Fitting a nanobody to the terminase small subunit

This site on the terminase small subunit mixes charges of both signs with nonpolar side chains, spread over helices and loops. A binder has to cover the nonpolar surface while compensating any charged group that it cuts off from water.

The target sequence is: MSLYSQFATDKEAEVEGVWVEYGANEDKSVPAFKISRMSKANKKYTKALERATRPHRRAIELETMNNDLAERLFMEVFVDTVLLDWKNIKQRDGVELEFSKKNALKLFEDLPELYDDLQEKAKKASLFREETLEEEAGN

The starting nanobody is: QLQLVESGGGLVQAGGSLRLSCTASGSTYLMGWFRQGPGKEREFVAVIIVSVGKTYYVDSVKGRFTISRDNAKNTLYLQMNSLKSEDTAVYYCAASDGVEGPFLDYWGKGTRVTVSS

Folding the sequences together gives this model.
């Protein structure tokens, strides 16, 4: 196993995104989210994060930043730059939830563990590795 | 271009109250107040997310300051109670129009608040 097979990523997938699936709905449709890579190489993400945090830079340095505001700003940036699309996302009443920033923020407020899981997955190079993506496409 | 105009600053004695206003010329997504005291860097005071009404405060003003918004007048308020000398600062209104994200790209000229002992 080379360093390239262990660490090389598909740069197009990091920007254009990959689908992450969860357990099937009652109607057998599969809820899925399309996410780009949450890394320093993602210029859209890094630029947005810097712009969102710039007014708070001093508070961040002194560790006096309001934690709830910081979490909200990071979620906003995630939804604006990392989350690209979804499909088969149902509300509690079973009605399809349309992909939008407003709906995404509400969904992640209601389901913070889902947001945490997506965020963790978006940080993983393994989701964007050429080897992993070839296996999923072959399957 | 979003424009922000603050008003309501002035001289007030410690323990007193003051209400700041900021009128926006267009649609806003996120609005807030920042302040810069003498010899200090500009600091966060309070923010409101317009669409959902969620508010956030720096710890030093919690319980004393209330941020609010009148959607019909497109006006942001900061009600400041139990004022202290350390609240002396120029208070700036800041806003995001939400087009590219939650970015506070628009800033007013500021309104001065002086709290005398």
């Amino acid at each position: 196993m080379s360093l390239y097979s262990q660490f090389a990523t598909d740069k197009e997938a990091e920007v254009e995104g990959v689908w992450v699936e969860y357990g099937a709905n009652e109607d057998k449709s599969v809820p899925a989210f399309k996410i780009s890579r949450m890394s320093k190489a993602n210029k859209k993400y890094t630029k947005a994060l810097e712009r969102a945090t710039r007014p708070h830079r001093r508070a961040i340095e002194l560790e006096t930043m309001n934690n709830d505001l910081a979490e909200r700003l990071f979620m906003e940036v995630f939804v604006d730059t990392v989350l690209l699309d979804w499909k088969n996302i149902k509300q509690r009443d079973g009605v399809e939830l349309e992909f939008s920033k407003k709906n995404a923020l509400k969904l992640f407020e209601d389901l913070p563990e889902l947001y945490d899981d997506l965020q963790e997955k978006a940080k993983k190079a393994s989701l964007f590795r050429e080897e992993t993506l070839e296996e999923e496409a072959g399957n | 271009q979003l424009q922000l105009v603050e008003s309501g600053g002035g001289l007030v004695q410690a323990g007193g109250s003051l209400r700041l206003s900021c009128t926006a010329s267009g649609s806003t997504y996120l609005m807030g107040w920042f302040r810069q005291g003498p010899g200090k860097e500009r600091e966060f005071v309070a923010v409101i997310i317009v669409s959902v009404g969620k508010t956030y405060y720096v710890d030093s003003v919690k319980g004393r300051f209330t941020i609010s918004r009148d959607n019909a007048k497109n006006t942001l308020y900061l009600q400041m109670n139990s004022l202290k000398s350390e609240d002396t600062a120029v208070y700036y209104c800041a806003a995001s129009d939400g087009v590219e994200g939650p970015f506070l790209d628009y800033w007013g000229k500021g309104t001065r608040v002086t709290v005398s002992s």

All structures and binding effects here are computed, not measured. Numbering is sequential along each chain and follows no antibody scheme. Every swap is in the nanobody and is made on the running best, which changes only when a variant outranks it.

The first variant has phenylalanine in place of Tyr29, aspartate in place of Val52 and isoleucine in place of Phe103. Tyr29 hydrogen-bonds to the target's Glu76, Val52 grazes its Arg72, and Phe103 rests against its Ala48, Arg51 and Ala52. In silico, these swaps should lower affinity sharply. No reliable complex emerges, and no single swap can be blamed.

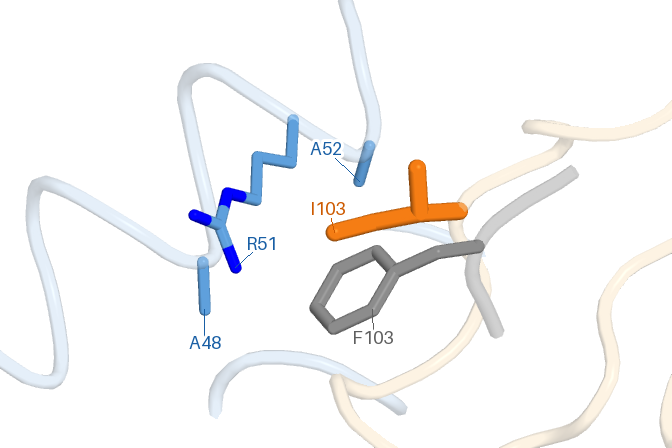
Isoleucine in place of Phe103 near target Ala48, Arg51 and Ala52, with the old side chain gray, the new one orange and target residues blue. Only one of the repeated predictions is pictured each time, with dashes for its possible hydrogen bonds; only those that persist from model to model count as bonds in the text.

Next comes alanine in place of Phe103, removing the ring that lies against target Ala48, Arg51 and Ala52. Seemingly, this variant's modelled affinity is higher than that of the running best. Alanine keeps only the Arg51 contact, suggesting that the ring is too bulky for this spot. Ala103 is carried forward.

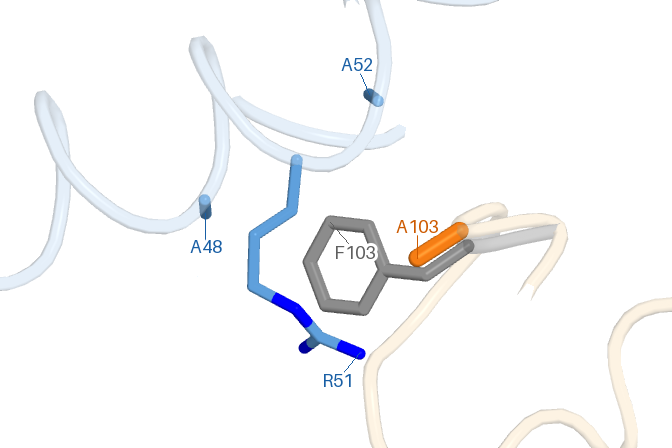
Alanine in place of Phe103, near target Ala48, Arg51 and Ala52.

Glycine in place of Tyr56 removes a side chain that covers target Asp68, Leu69 and Arg72. In simulations, the variant is predicted to bind far less favorably than the running best. It finds no convincing position on the target, probably because the ring supplies essential packing.

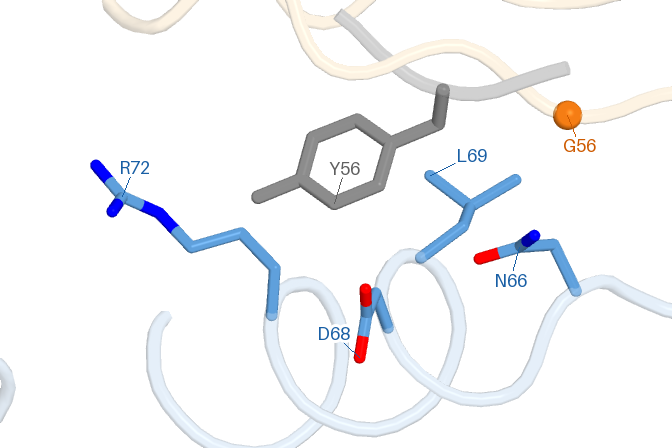
Glycine in place of Tyr56, near target Asp68, Leu69 and Arg72.

Tyrosine in place of Pro102 alters a residue nestled against target Leu73 and Glu76. In the computational screen, the swap is predicted to weaken binding greatly. The binding geometry becomes uncertain. Proline's compact, rigid ring may shape the loop in a way tyrosine cannot.

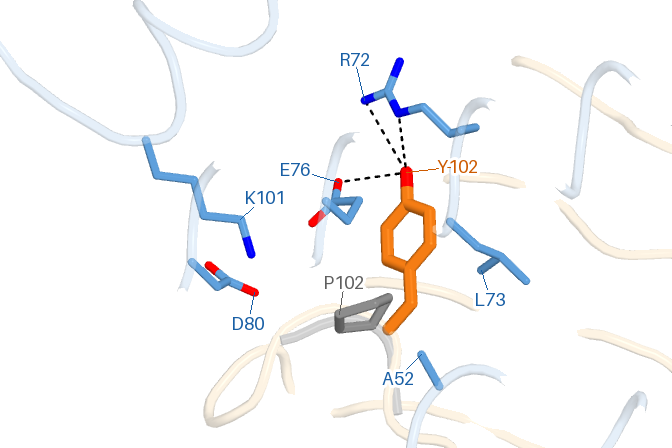
Tyrosine in place of Pro102, near target Leu73 and Glu76.

Asparagine in place of Tyr29 shortens a residue that both leans on and hydrogen-bonds to target Glu76. Scored against the target, the variant shows a large predicted loss in affinity. Although the binder's Pro102 gains contact with target Val77, asparagine only brushes target Glu76 and Lys101, apparently lacking the reach.

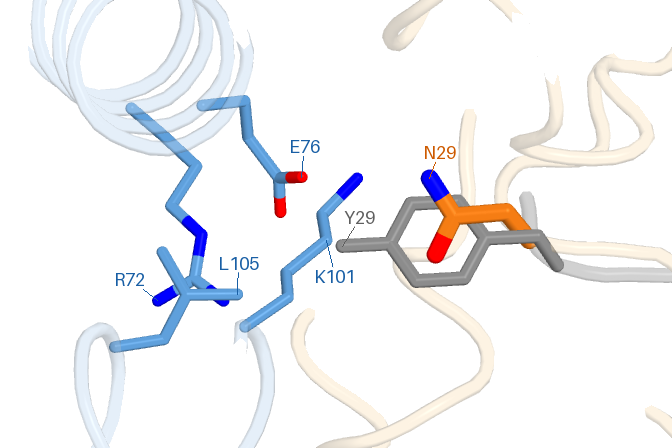
Asparagine in place of Tyr29, near target Glu76 and Lys101.

Lysine in place of Pro102 and aspartate in place of Ala103 put charges where proline meets target Leu73 and Glu76 and alanine meets target Arg51. In silico, the pair should lower affinity sharply. No dependable complex forms, so nearby opposite charges seem insufficient to make these swaps fit.

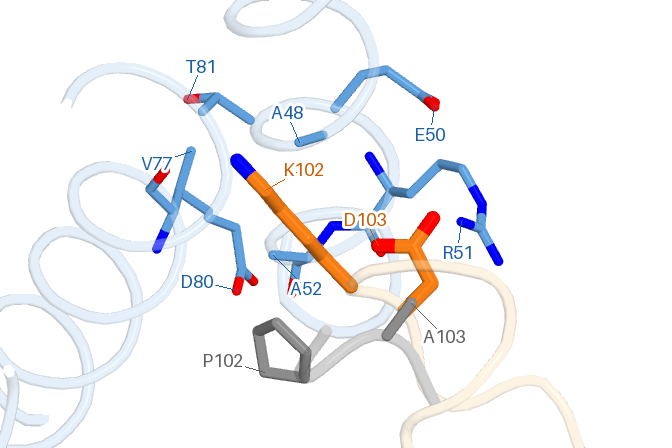
Lysine in place of Pro102 and aspartate in place of Ala103, overlaid on the earlier design's pose near target Arg51, Ala52 and Asp80.

Another variant has phenylalanine in place of Ile49, which touches target Arg72, and glycine in place of Ala103, which touches target Arg51. Its modelled affinity appears higher than that of the running best. Phe49 spans target Arg72 and Glu76, the binder's Val47 meets target Leu69, and Gly103 makes only faint contact. Broader packing may explain the gain, though neither swap is tested alone. Both are carried forward.

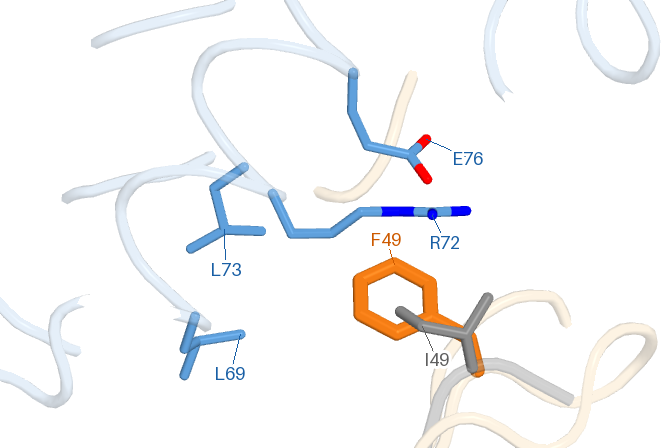
Phenylalanine in place of Ile49, near target Leu69, Arg72, Leu73 and Glu76.

Threonine in place of Lys54 removes a positive charge close to target Arg72, while valine in place of Asp105 removes a salt bridge to target Arg51. In simulations, this variant is predicted to bind far less favorably. Neither new residue holds a steady contact, the nanobody shifts, and its Glu41 loses a salt bridge to target Arg58. The lost charge pairs plausibly outweigh any relief from repulsion.

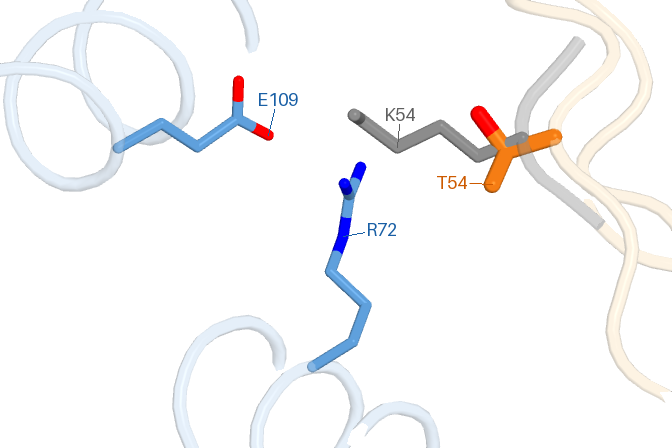
Threonine in place of Lys54, near target Arg72 and Glu109.

Tyrosine in place of Lys54, beside target Arg72, is paired with histidine in place of Tyr56, which covers target Asp68, Leu69 and Arg72. The screen predicts much weaker binding. Tyr54 lies against target Arg72, but the new histidine retains only target Leu69. That reduced coverage may be the cost, despite added contacts elsewhere.

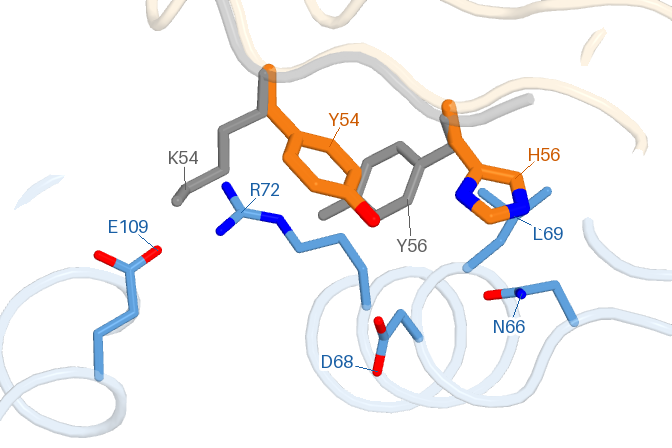
Histidine in place of Tyr56 and tyrosine in place of Lys54, near target Asp68, Leu69, Arg72 and Glu109.

Phenylalanine in place of Tyr29 deletes just the hydroxyl that bonds to target Glu76. Scored against the target, the variant shows a large predicted loss in affinity. The ring still touches target Glu76 and also meets target Lys101, so packing apparently cannot substitute for the hydrogen bond.

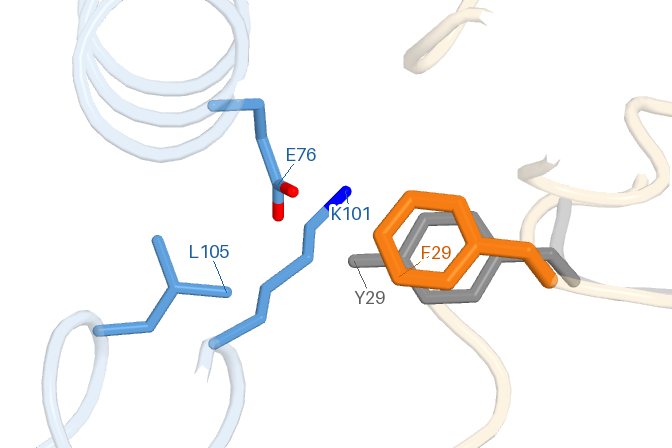
Phenylalanine in place of Tyr29, near target Glu76, Lys101 and Leu105.

The next variant has tryptophan in place of Phe49, aspartate in place of Val52 and alanine in place of Gly103. Phe49 lies on the target's Arg72 and Glu76, Val52 grazes its Arg72, and Gly103 skims its Arg51 and Ala52. In silico, these swaps should raise affinity. Trp49 covers target Leu69, Arg72, Leu73 and Glu76 and hydrogen-bonds to that glutamate. Asp52 forms a salt bridge with target Arg72, Ala103 rests on target Arg51, and the binder's Lys54 pairs with target Glu109. Charge pairing and packing could both contribute, and all three swaps are carried forward.

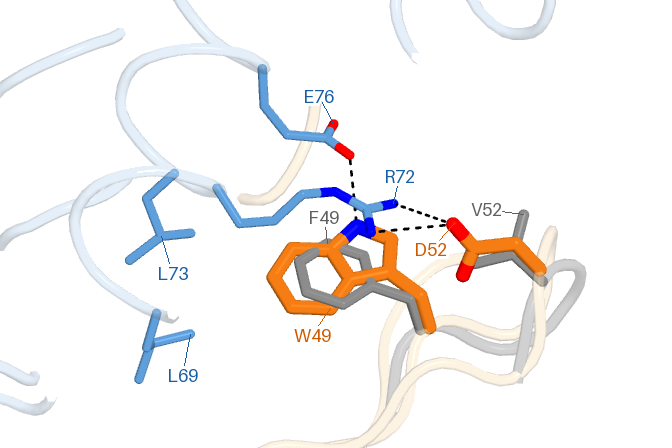
Tryptophan in place of Phe49 and aspartate in place of Val52, near target Leu69, Arg72, Leu73 and Glu76.

Phenylalanine in place of Trp49 removes the indole that covers this helix and bonds to target Glu76. Seemingly, modelled affinity is about the same. Phenylalanine keeps target Arg72 and Glu76, while the binder's Val47 again meets target Leu69, perhaps compensating. The preceding gain therefore probably owes more to Asp52, Ala103 or both. The running best keeps Trp49.

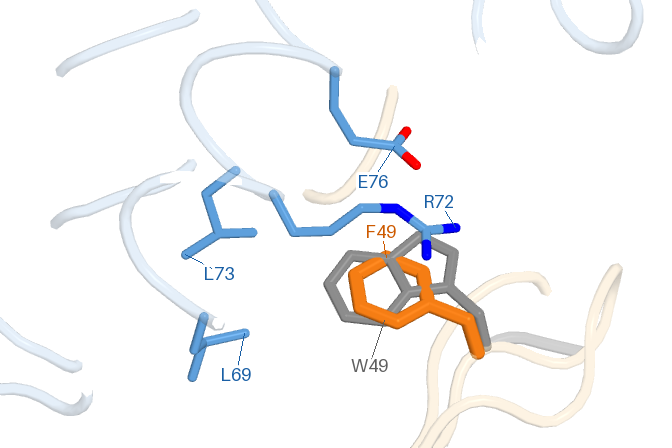
Phenylalanine in place of Trp49, near target Leu69, Arg72, Leu73 and Glu76.

Tyrosine in place of Glu100, which pairs with target Arg51, comes with asparagine in place of Pro102, which sits on target Leu73 and Glu76. In simulations, this variant is predicted to bind less favorably. Tyr100 touches the arginine without a salt bridge, and Asn102 bonds to the glutamate but leaves the leucine. The binder's Tyr57 also loses its backbone hydrogen bond to target Asn66. Any of these losses could matter.

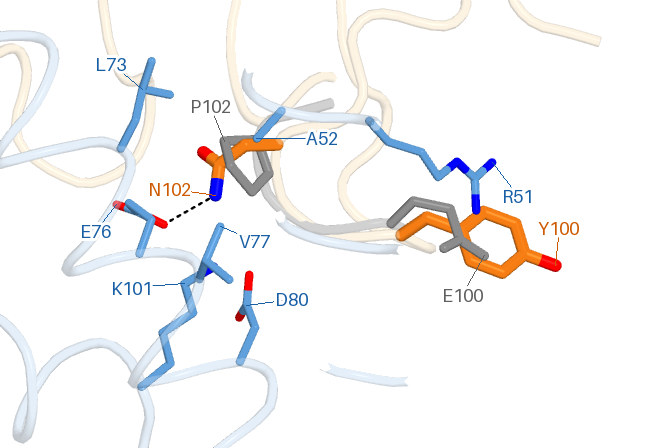
Asparagine in place of Pro102 and tyrosine in place of Glu100, near target Arg51, Leu73 and Glu76.

Methionine in place of Tyr29 changes a residue that now hydrogen-bonds to both Glu76 and Lys101 of the target. The screen predicts weaker binding. Methionine scarcely reaches either partner, consistent with a need for a well-placed polar tip. The contacts do not explain why it costs less than phenylalanine does.

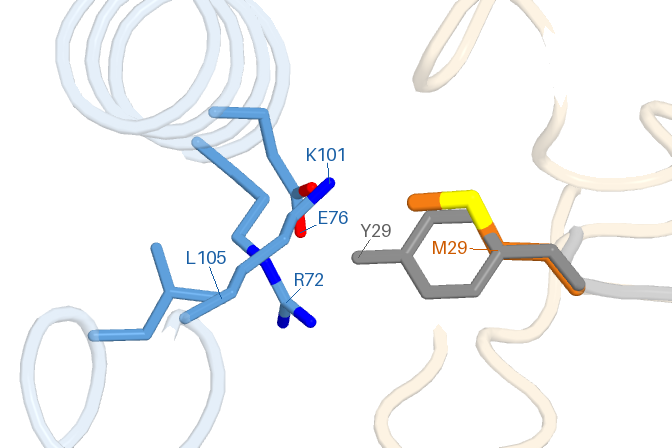
Methionine in place of Tyr29, near target Glu76 and Lys101.

Histidine in place of Tyr29 and phenylalanine in place of Tyr56 alter the ring bonded to target Glu76 and Lys101 and the ring covering target Asp68, Leu69 and Arg72. Scored against the target, the variant shows a predicted loss in affinity. Phe56 preserves the packing, while His29 holds the glutamate but not the lysine. That missing bond may matter, though the binder's Trp49 also loses packing against target Glu76 and its Asp52 nears the like-charged target Glu109.

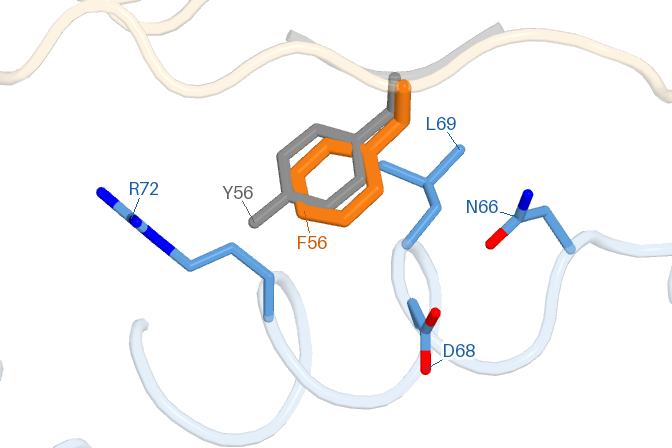
Phenylalanine in place of Tyr56, near target Asp68, Leu69 and Arg72.

Another variant has glutamate in place of Trp49, glutamate in place of Ser51 and arginine in place of Lys54. Trp49 covers the target's Leu69, Arg72, Leu73 and Glu76, Ser51 grazes its Arg72, and Lys54 pairs with its Glu109. In silico, the swaps should lower affinity. The new residues form salt bridges with target Arg72, Lys102 and Glu109, respectively. These seem not to repay the lost aromatic packing, and Arg54 also sits near the positive target Arg72.

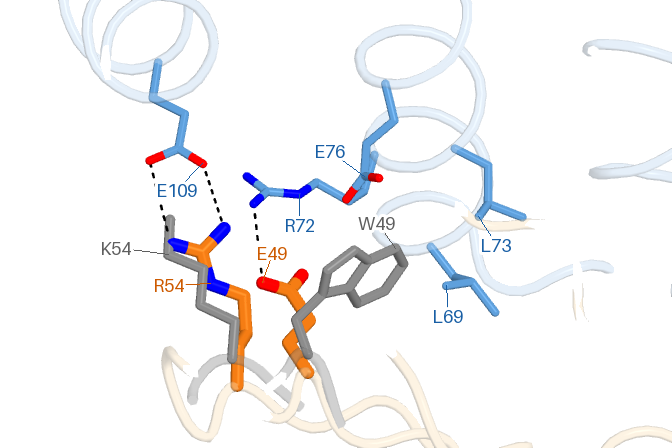
Glutamate in place of Trp49 and arginine in place of Lys54, near target Leu69, Arg72, Glu76 and Glu109.

Glutamate in place of Tyr29, valine in place of Tyr56 and glutamate in place of Ala103 change the partners of target Glu76 and Lys101, of the patch around target Leu69, and of target Arg51. Modelled affinity appears far lower than that of the running best. No trustworthy complex results. Repulsion from target Glu76 and lost ring packing are both possible causes.

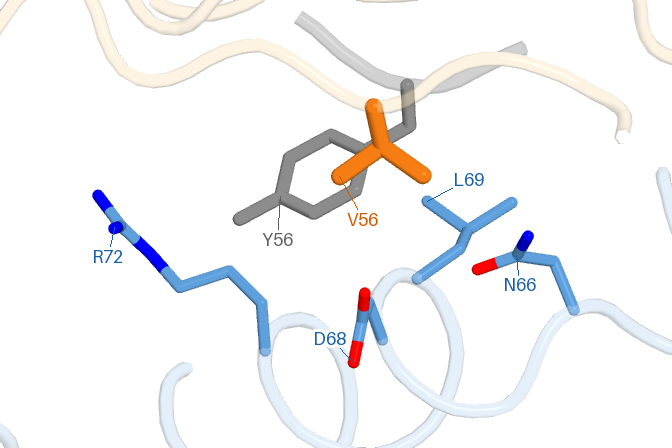
Valine in place of Tyr56, near target Asp68, Leu69 and Arg72.

Phenylalanine in place of Tyr29 is combined with threonine in place of Lys54 and isoleucine in place of Ala103. Tyr29 bonds to the target's Glu76 and Lys101, Lys54 pairs with its Glu109, and Ala103 touches its Arg51. In simulations, the variant is predicted to bind far less favorably. Phe29 and Ile103 still meet the target, but those hydrogen bonds and the salt bridge vanish, the nanobody shifts, and its Tyr57 releases target Asn66. The loss of polar anchors is a likely cause.

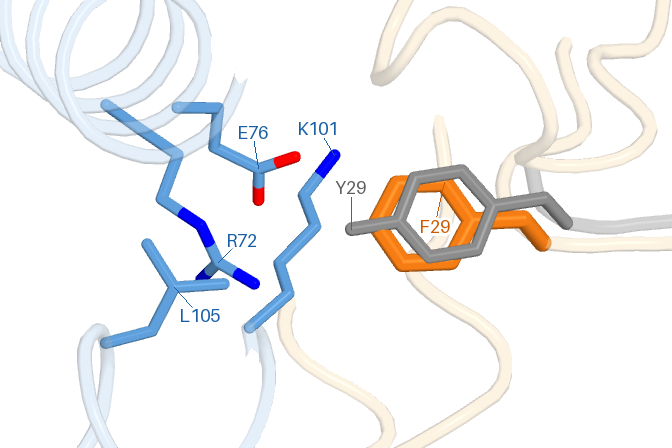
Phenylalanine in place of Tyr29, near target Arg72, Glu76 and Lys101.

The best design overall has tryptophan in place of Ile49, aspartate in place of Val52 and alanine in place of Phe103. It is predicted to bind far better than the start, with a confidently modelled interface.

Its sequence is: QLQLVESGGGLVQAGGSLRLSCTASGSTYLMGWFRQGPGKEREFVAVIWVSDGKTYYVDSVKGRFTISRDNAKNTLYLQMNSLKSEDTAVYYCAASDGVEGPALDYWGKGTRVTVSS

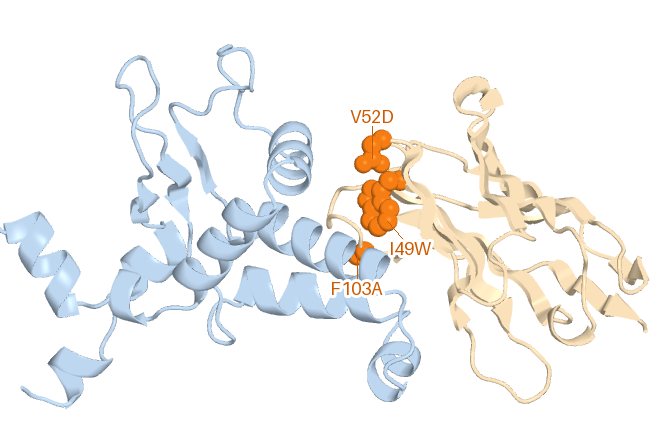
The whole final complex, with the target pale blue, the nanobody pale orange and the side chains that differ from the start as orange spheres.

The predictions favor aromatic cover for the target helix bearing Leu69 and Arg72, supplied by the binder's Tyr56 and by tryptophan or phenylalanine at position 49. They favor tyrosine at binder position 29, hydrogen-bonding to target Glu76 and Lys101, along with proline at 102 and a small residue such as alanine at 103. The binder's Phe34, Phe44 and Trp107, which are never varied, cover the target loop at Pro55 and His56.

Around this core, the favored design matches charges: binder Asp52 with target Arg72, binder Lys54 with target Glu109, and binder Glu100 and Asp105 with target Arg51, although no variant isolates these pairs. The predictions argue against removing the hydroxyl at binder position 29, stripping away the ring at 56, adding bulk at 102 or 103, and trading aromatic packing for extra salt bridges.